Interviewer: How does the starting minibinder sit on its target, dTDP-4-dehydrorhamnose 3,5-epimerase?

The target is: MALPELESGRLPCGSMRIEETAVPDAYRIMPKLLTDPRGSFHESYRYDLLAAETGHAFVPRQVNYSASSRNTVRGLHGVTIPPGQAKLVSCVRGALLDVVVDVRVGSPTFGEHVTTILDAREGRAMFVAEGLAHGFVALTDDTCISYLCSTEYVPGTQLDLRALDPELGIAWARWLTGEPVLSEKDAGAPTVGEAAGLGLLPTYAQCVSLYGRGSEGSRRAA

The starting design is: GSDERIVDDLDELTEEEKQQVRERVAKYEGRDLDDIDLEKEDYEMAVPLPDGTFLILRIPKKN

Here is the predicted structure of the unmutated complex.
């Protein structure tokens, strides 16, 4: 393990729980909720815990919020390398089905996806490493999403891929209660296969190098 | 909003709501309604109700 040293020993008992998904470098985060008659409190992000559990040194440089009506489908979205962009995705109002697709050419899980329900009551979040693609369907009106992003917006680096591409096997219909609503940009985006054929996708090797894994003289996280 | 309810346990549902879940599953999966026993199956899905509201089921399948 070539990550910066974190405090040895265990993190505090009862802190958030972090689980790797079937797509490498995508993690589910289950916070610890503290409740009383006024409501609840939880920690959504802790740098040291995330780094220790995942090996990713994630430092947010931009925070975005979006609001979506029920049945809105966004994605799939990623950022080209350089610079790449990791995200911590949280639902702060309502509920959504988060989807992460492995679009790293050469990955053992290329083209595979995972889904996770994110909602404001439990506060679950997704950590999505650089090179992975993210999308979602809003399950409620006024679904509000918080994105912690590892890089600021850089023009010309947006990677858009067709979320409704049937080759991905994402069960959107199970979650839709009406017609999906997509932007023209997302509806017209290339499929993952088309983007791969055009050389638009990051490679798994680029991503591993960026994470600081699998190379001598590992890249240091910022 | 006020039109949606997140459900983590079937015990949160009325019998009428459970029937709507059975009907949704039967239609979505192409199964006979009589073959669906919610107590033996876990579901993650959205289920529209006749009054125009929705259930969001967070009951993961156990296998």
């Amino acid at each position: 393990m070539a990550l910066p040293e974190l405090e040895s020993g265990r993190l505090p008992c009862g802190s958030m729980r972090i689980e790797e998904t079937a797509v490498p470098d995508a993690y589910r985060i289950m916070p610890k909720l503290l409740t009383d008659p006024r409501g609840s409190f939880h920690e959504s992000y802790r740098y040291d815990l995330l780094a220790a559990e995942t090996g990713h040194a994630f430092v947010p440089r931009q925070v975005n919020y979006s609001a979506s009506s029920r049945n809105t489908v966004r994605g799939l979205h990623g950022v080209t390398i350089p610079p790449g962009q990791a995200k911590l995705v949280s639902c702060v109002r309502g509920a959504l089905l988060d989807v992460v697709v492995d679009v790293r050419v050469g990955s053992p899980t290329f083209g595979e996806h995972v889904t996770t329900i994110l909602d404001a009551r439990e506060g679950r979040a997704m950590f999505v490493a650089e090179g992975l693609a993210h999308g979602f369907v809003a399950l409620t009106d006024d679904t509000c999403i918080s994105y912690l992003c590892s890089t600021e917006y850089v023009p010309g680096t947006q990677l858009d891929l067709r979320a409704l591409d049937p080759e991905l096997g994402i069960a959107w219909a199970r979650w839709l209660t009406g017609e999906p609503v997509l932007s023209e940009k997302d509806a017209g985006a290339p499929t993952v296969g088309e983007a791969a054929g055009l050389g638009l996708l990051p490679t798994y090797a680029q991503c591993v190098s960026l994470y600081g894994r699998g190379s001598e003289g590992s890249r240091r996280a910022a | 909003g006020s039109d949606e309810r997140i459900v983590d346990d079937l015990d949160e549902l009325t019998e009428e709501e459970k029937q709507q879940v059975r009907e949704r599953v039967a239609k979505y999966e192409g199964r006979d309604l009589d073959d669906i026993d919610l107590e033996k199956e876990d579901y993650e899905m959205a289920v529209p109700l006749p009054d125009g509201t929705f259930l969001i089921l967070r009951i993961p399948k156990k296998n």

Designer: The binder's A46 forms a backbone-to-backbone hydrogen bond with target R174, while its helix and second strand gather around target A173 to L176. Its first and third strands reach a patch that includes target I117, D119, E122, L139 and T140. Every structure and outcome here is a prediction, with no affinity measurement behind it.

Interviewer: What about binder mutations Y to E at position 28 and F to E at position 54?

Designer: Y28, in the helix, rests against target A173 and R174, and F54, in the third strand, against R70. The mutant comes out behind in the prediction, with no reliable placement. Trading rings for charges may cost packing, though either mutation could be responsible.

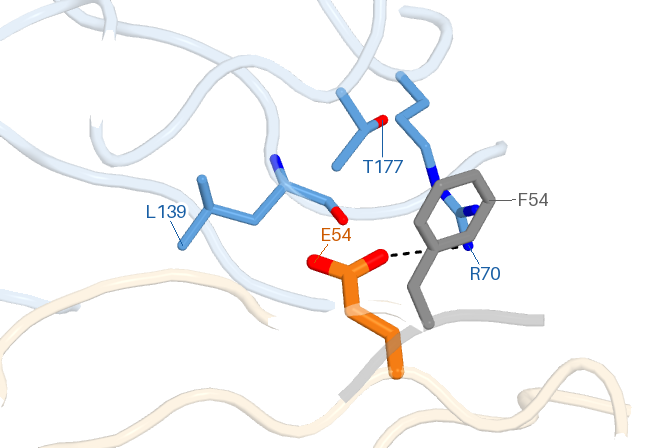
F to E at position 54 near target R70, L139 and T177, with the old side chain gray, the new orange and target residues blue. Throughout, dashed lines are the polar contacts of just the one model drawn; the text goes by what most predictions agree on, which may be fewer bonds.

Interviewer: And E to D at position 44?

Designer: E44, in the second strand, lies against target W175. This mutant is less likely to bind, by the model. Its position is uncertain, so poorer reach from the shorter side chain is only a guess.

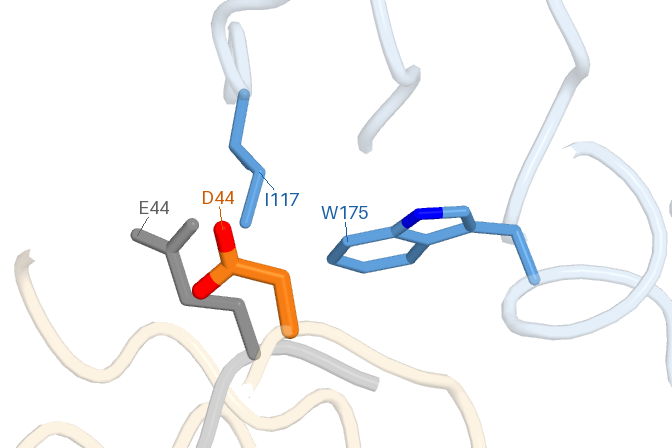
E to D at position 44, near target I117 and W175.

Interviewer: Y to W at position 28, with M to F at position 45?

Designer: Both original residues touch target R174, and Y28 also meets A173. The pair comes out behind, without a dependable pose. Larger rings may fit poorly here.

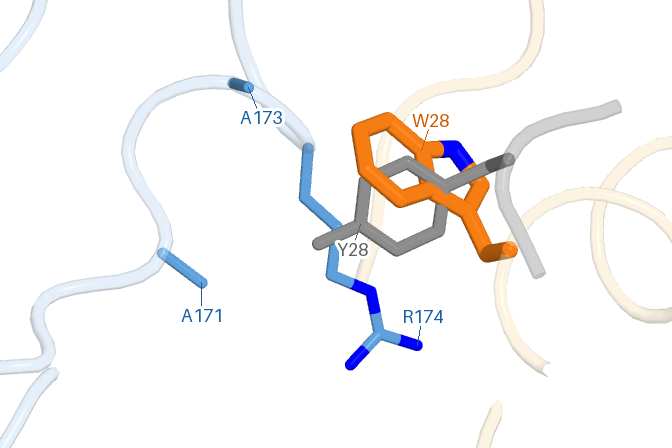
Y to W at position 28, near target A173 and R174.

Interviewer: What does E to F at position 44 do?

Designer: It replaces the glutamate beside target W175, and the prediction puts it behind. One might expect the rings to stack, but no trustworthy arrangement emerges to explain the result.

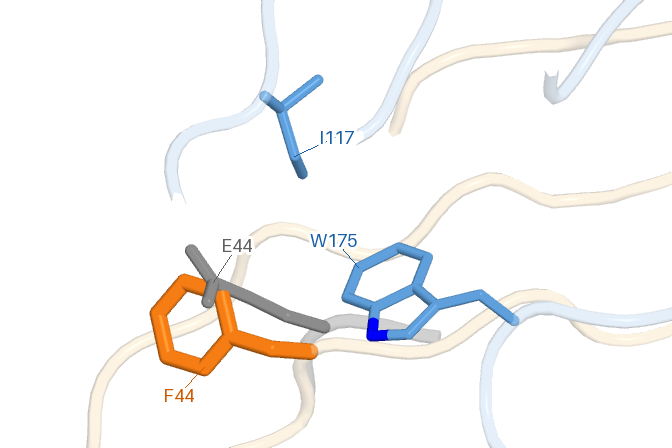
E to F at position 44, near target I117 and W175.

Interviewer: And A to D at position 46?

Designer: A46, in the second strand, bonds to target R174's backbone and touches W175. Binding is less likely, by the model, and the docking is uncertain. A charge may be costly so close to paired backbones, where it would have to shed water.

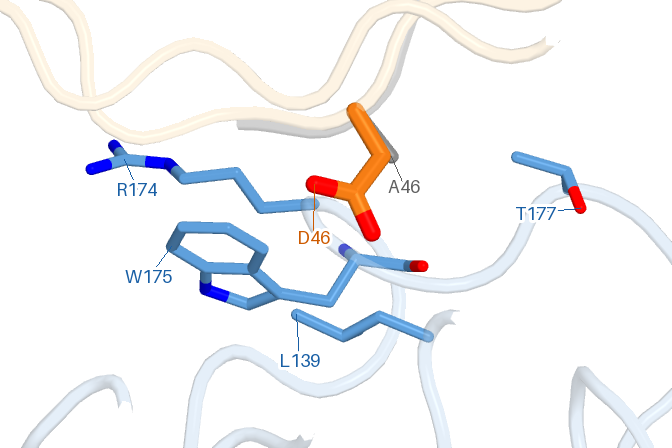
A to D at position 46, overlaid on the earlier pose near target R174 and W175.

Interviewer: How about E to Y at position 4?

Designer: E4, in the first strand, touches target T140. The mutant comes out far ahead in the prediction and becomes the running best. Y4 nestles against target A95, D119, R121 and T140, hydrogen bonding to D119 and G94's backbone, while its own backbone bonds to R121. The ring probably fills space that glutamate leaves open. Binder D3 also gains a salt bridge to target R121, while binder R58 loses one to D119.

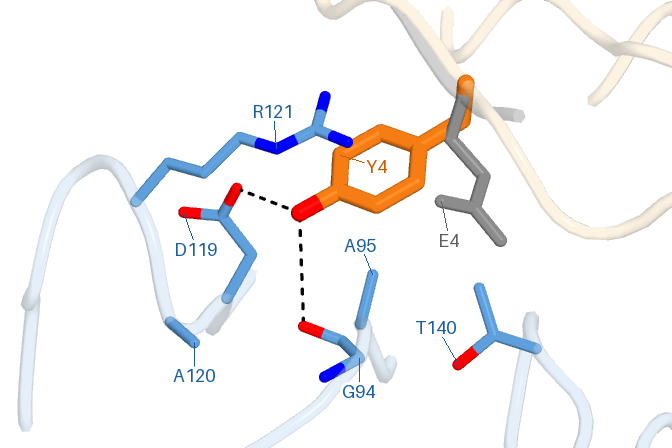
E to Y at position 4 near target G94, D119 and R121, with the old binder overlaid on the new pose.

Interviewer: R to K at position 58?

Designer: R58, in the third strand, touches target I117 and forms a salt bridge with E122, close to the positive R124. The mutant falls far behind in the prediction. Lysine keeps those contacts, but binder Y4 loses its packing and hydrogen bond with target D119, so the damage may be indirect.

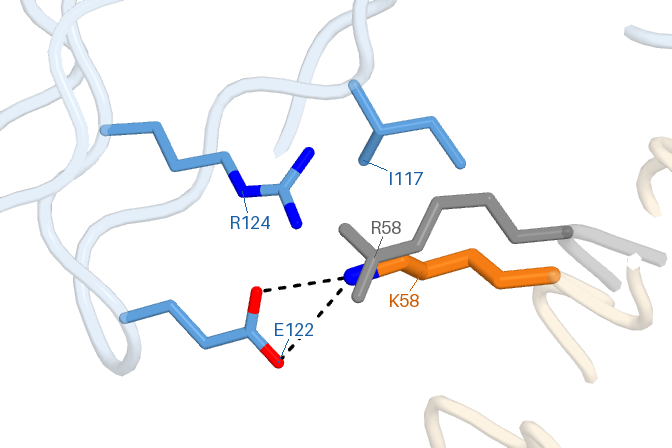
R to K at position 58, near target I117, E122 and R124.

Interviewer: What about A to Q at position 46?

Designer: Alanine meets target R174's backbone and W175. The prediction is about level, so A46 stays. Glutamine keeps both contacts, bonds to W175's backbone and reaches T177, which suggests room for a neutral polar group but little reward.

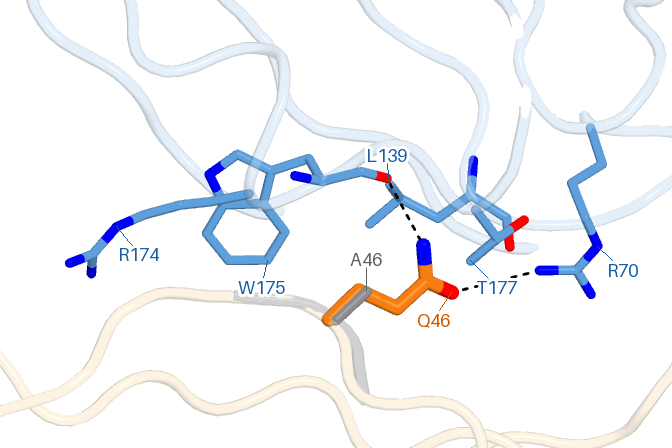
A to Q at position 46, near target R174, W175 and T177.

Interviewer: G to D at position 1?

Designer: In the running best, G1 has no lasting target contact. The mutant is about as likely to bind, by the model, and is not kept. Aspartate finds no partner either, probably explaining the tie.

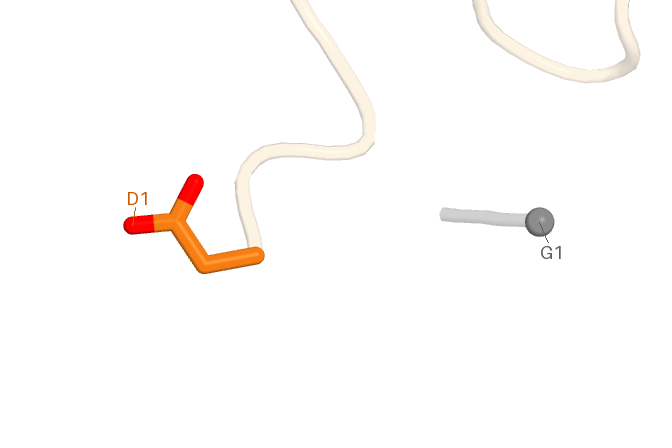
G to D at position 1, with the old binder overlaid on the new pose and no target residue nearby.

Interviewer: And R to L at position 58?

Designer: Arginine spans target I117 and E122. Leucine comes out behind in the prediction. It still touches I117 but cannot form the salt bridge, a plausible cause.

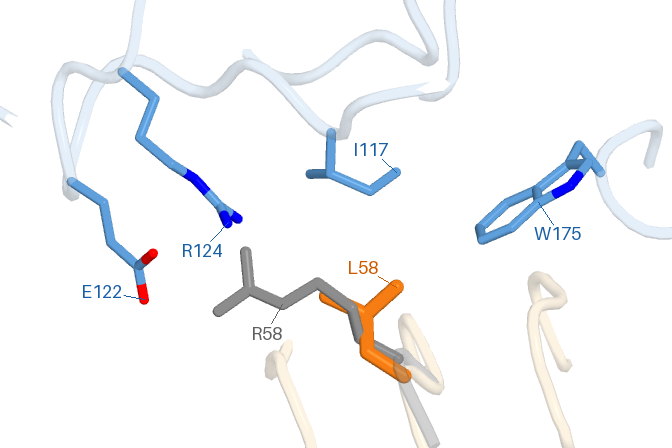
R to L at position 58, near target I117 and E122.

Interviewer: What happens with Y to V at position 28?

Designer: With Y4 in place, Y28 no longer holds a steady target contact. The mutant is more likely to bind, by the model, and becomes the running best. V28 sits against target A173 and R174, suggesting that a compact nonpolar group suits this spot on the target's helix.

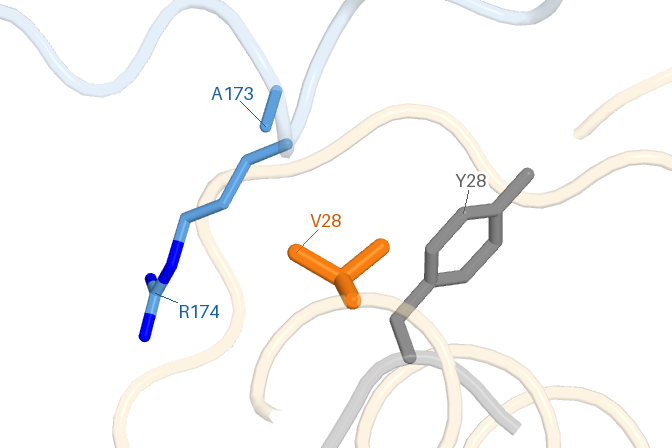
Y to V at position 28, near target A173 and R174.

Interviewer: G to M at position 1, plus D to E at position 11?

Designer: Both sit in loops, G1 grazing target D141 and D11 without a regular partner. The prediction is essentially unchanged, and neither is carried forward. M1 only brushes D141 and E11 stays free, so both seem peripheral.

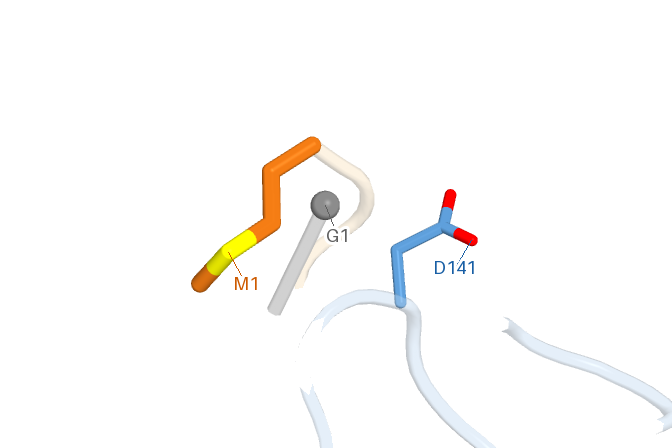
G to M at position 1, near target D141.

Interviewer: P to H at position 48?

Designer: P48, in the second strand, leans on target T177. This mutant comes out behind. Histidine keeps that contact and the first strand gains some, but binder F54 loses target L139 and T140, and binder I56 loses W175. Proline may help position the neighboring strand.

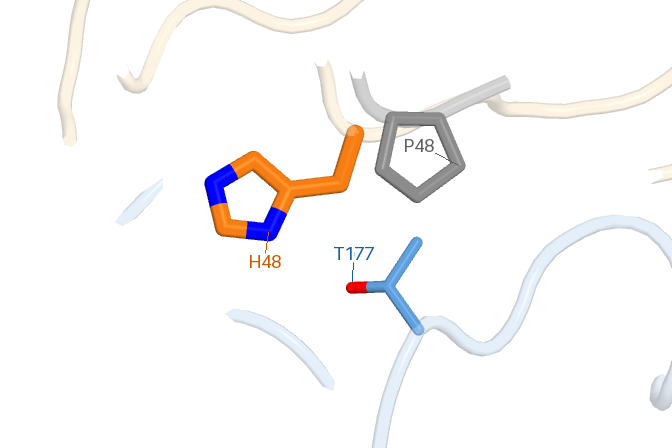
P to H at position 48, near target T177.

Interviewer: How about R to W at position 24 with E to P at position 44?

Designer: From the helix, R24 hydrogen bonds to the backbone of target A173, R174 and L176, while E44 now just skims R174 and W175. The mutant is far less likely to bind, by the model. W24 loses those bonds and hardly reaches L176 and T177, although P44 meets I117 and W175. Losing arginine's grip is a likely cause, but proline could also disturb the strand.

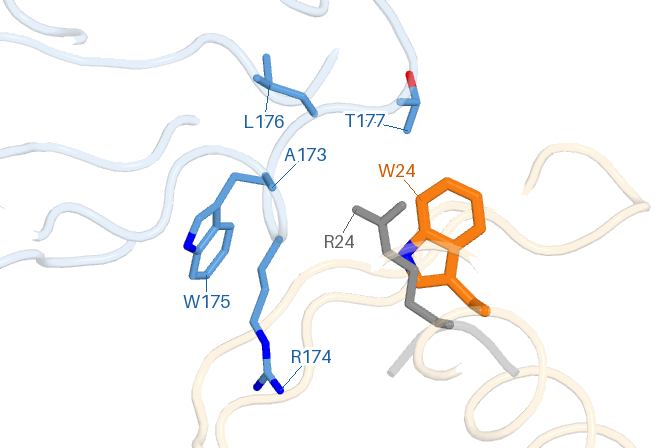
R to W at position 24, near target A173, R174 and L176.

Interviewer: V to E at position 28, with E to T at position 44?

Designer: V28 contacts target A173 and R174, and E44 lightly brushes R174 and W175. The prediction puts the pair far behind. E28 keeps only A173, T44 stays marginal, and binder I56 loses target W175. Weaker nonpolar packing may be why, though the two effects cannot be separated.

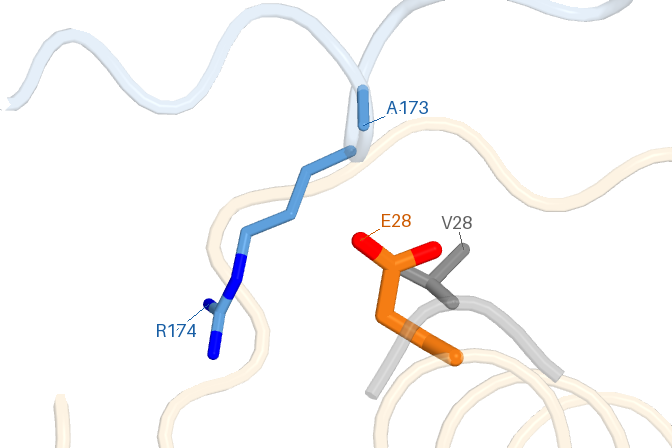
V to E at position 28, near target A173 and R174.

Interviewer: And I to K at position 6?

Designer: I6, in the first strand, makes glancing contact with target I117, D119 and E122. Lysine comes out behind in the prediction, despite salt bridges to both acids. Perhaps they do not repay the cost of stripping water from its charge.

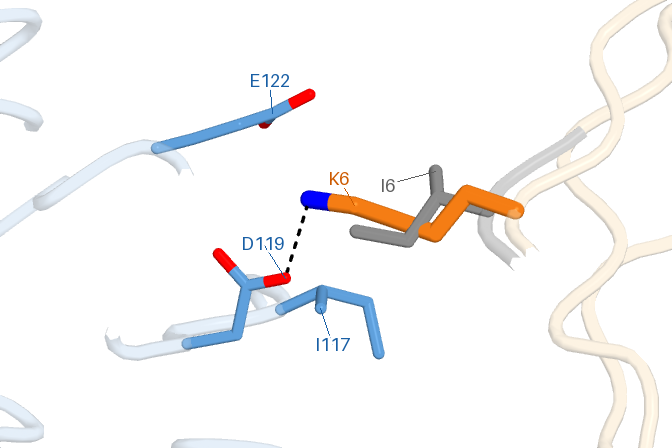
I to K at position 6, near target I117, D119 and E122.

Interviewer: What about R to L at position 58 with V28 present?

Designer: R58 still touches target I117 and pairs with E122. Again, binding is less likely, by the model. Leucine retains only I117, and new target contacts from binder G1 and S2 apparently fail to replace the salt bridge.

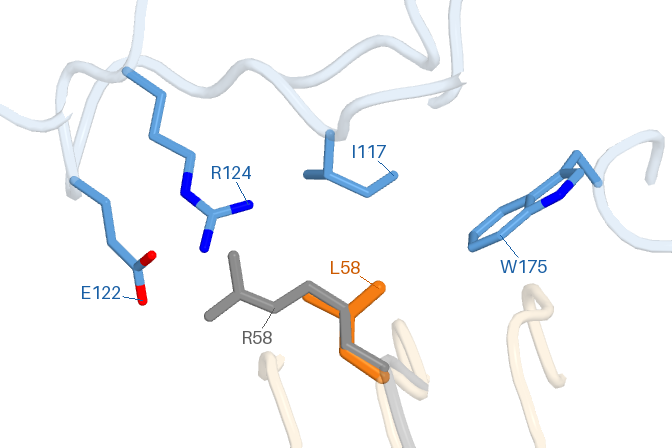
R to L at position 58, near target I117, E122 and R124.

Interviewer: Y to L at position 43, with A to N at position 46?

Designer: In the second strand, Y43 has no stable target contact, while A46 meets target R174 and W175. The mutant comes out ahead in the prediction and becomes the running best. L43 grazes R174, and N46 keeps alanine's contacts while adding a bond to W175's backbone. Binder Y4 and I6 gain contacts as V28 and F54 lose some. Glutamine makes that extra bond without benefit, so N46 cannot take the credit alone.

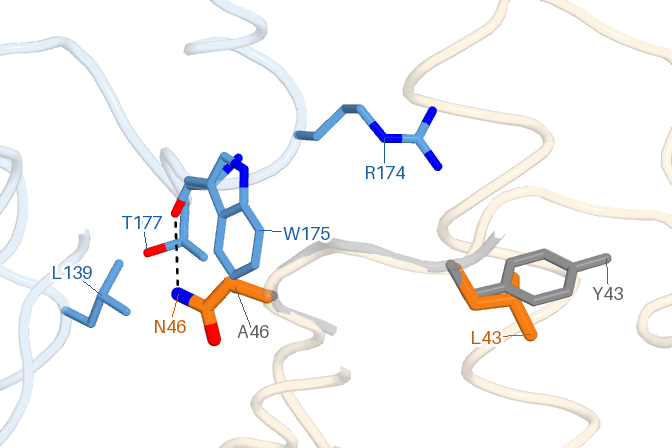
A to N at position 46 and Y to L at position 43, near target R174 and W175.

Interviewer: Which design is best overall?

Designer: The one carrying Y4, V28, L43 and N46, which comes out far ahead of the start, with a confidently predicted interface.

Its sequence is: GSDYRIVDDLDELTEEEKQQVRERVAKVEGRDLDDIDLEKEDLEMNVPLPDGTFLILRIPKKN

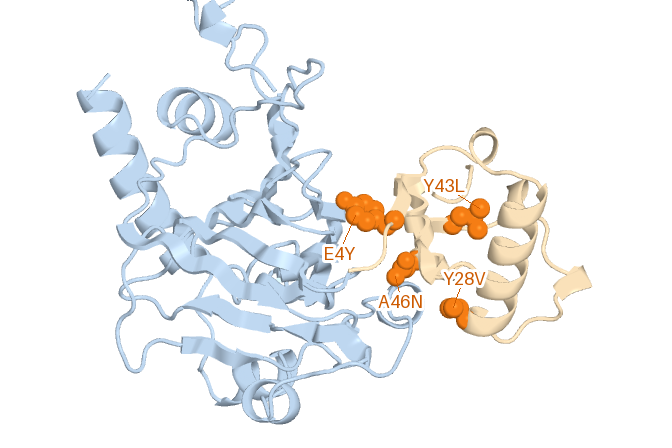
The whole final complex, target pale blue and binder pale orange, with side chains that differ from the start as orange spheres.

Interviewer: So what does this target want from a binder?

Designer: The predictions favor tyrosine at position 4, packing between target A95, R121 and T140 and hydrogen bonding to G94 and D119. Nearby, they favor arginine at 58 for target I117 and E122, with nonpolar I6, F54 and I56 supplying further packing.

Around target A173 to T177, they favor arginine at 24 to bond to the backbone, compact valine at 28, proline at 48 and an uncharged residue at 46, with N46 alongside L43 faring best.

They disfavor aspartate at 46, lysine at 6, lysine or leucine at 58, and aspartate or phenylalanine in place of E44. Glutamate and tryptophan at 28 look unpromising, though each appears only with another mutation. An added hydrogen bond or salt bridge does not by itself improve predicted binding.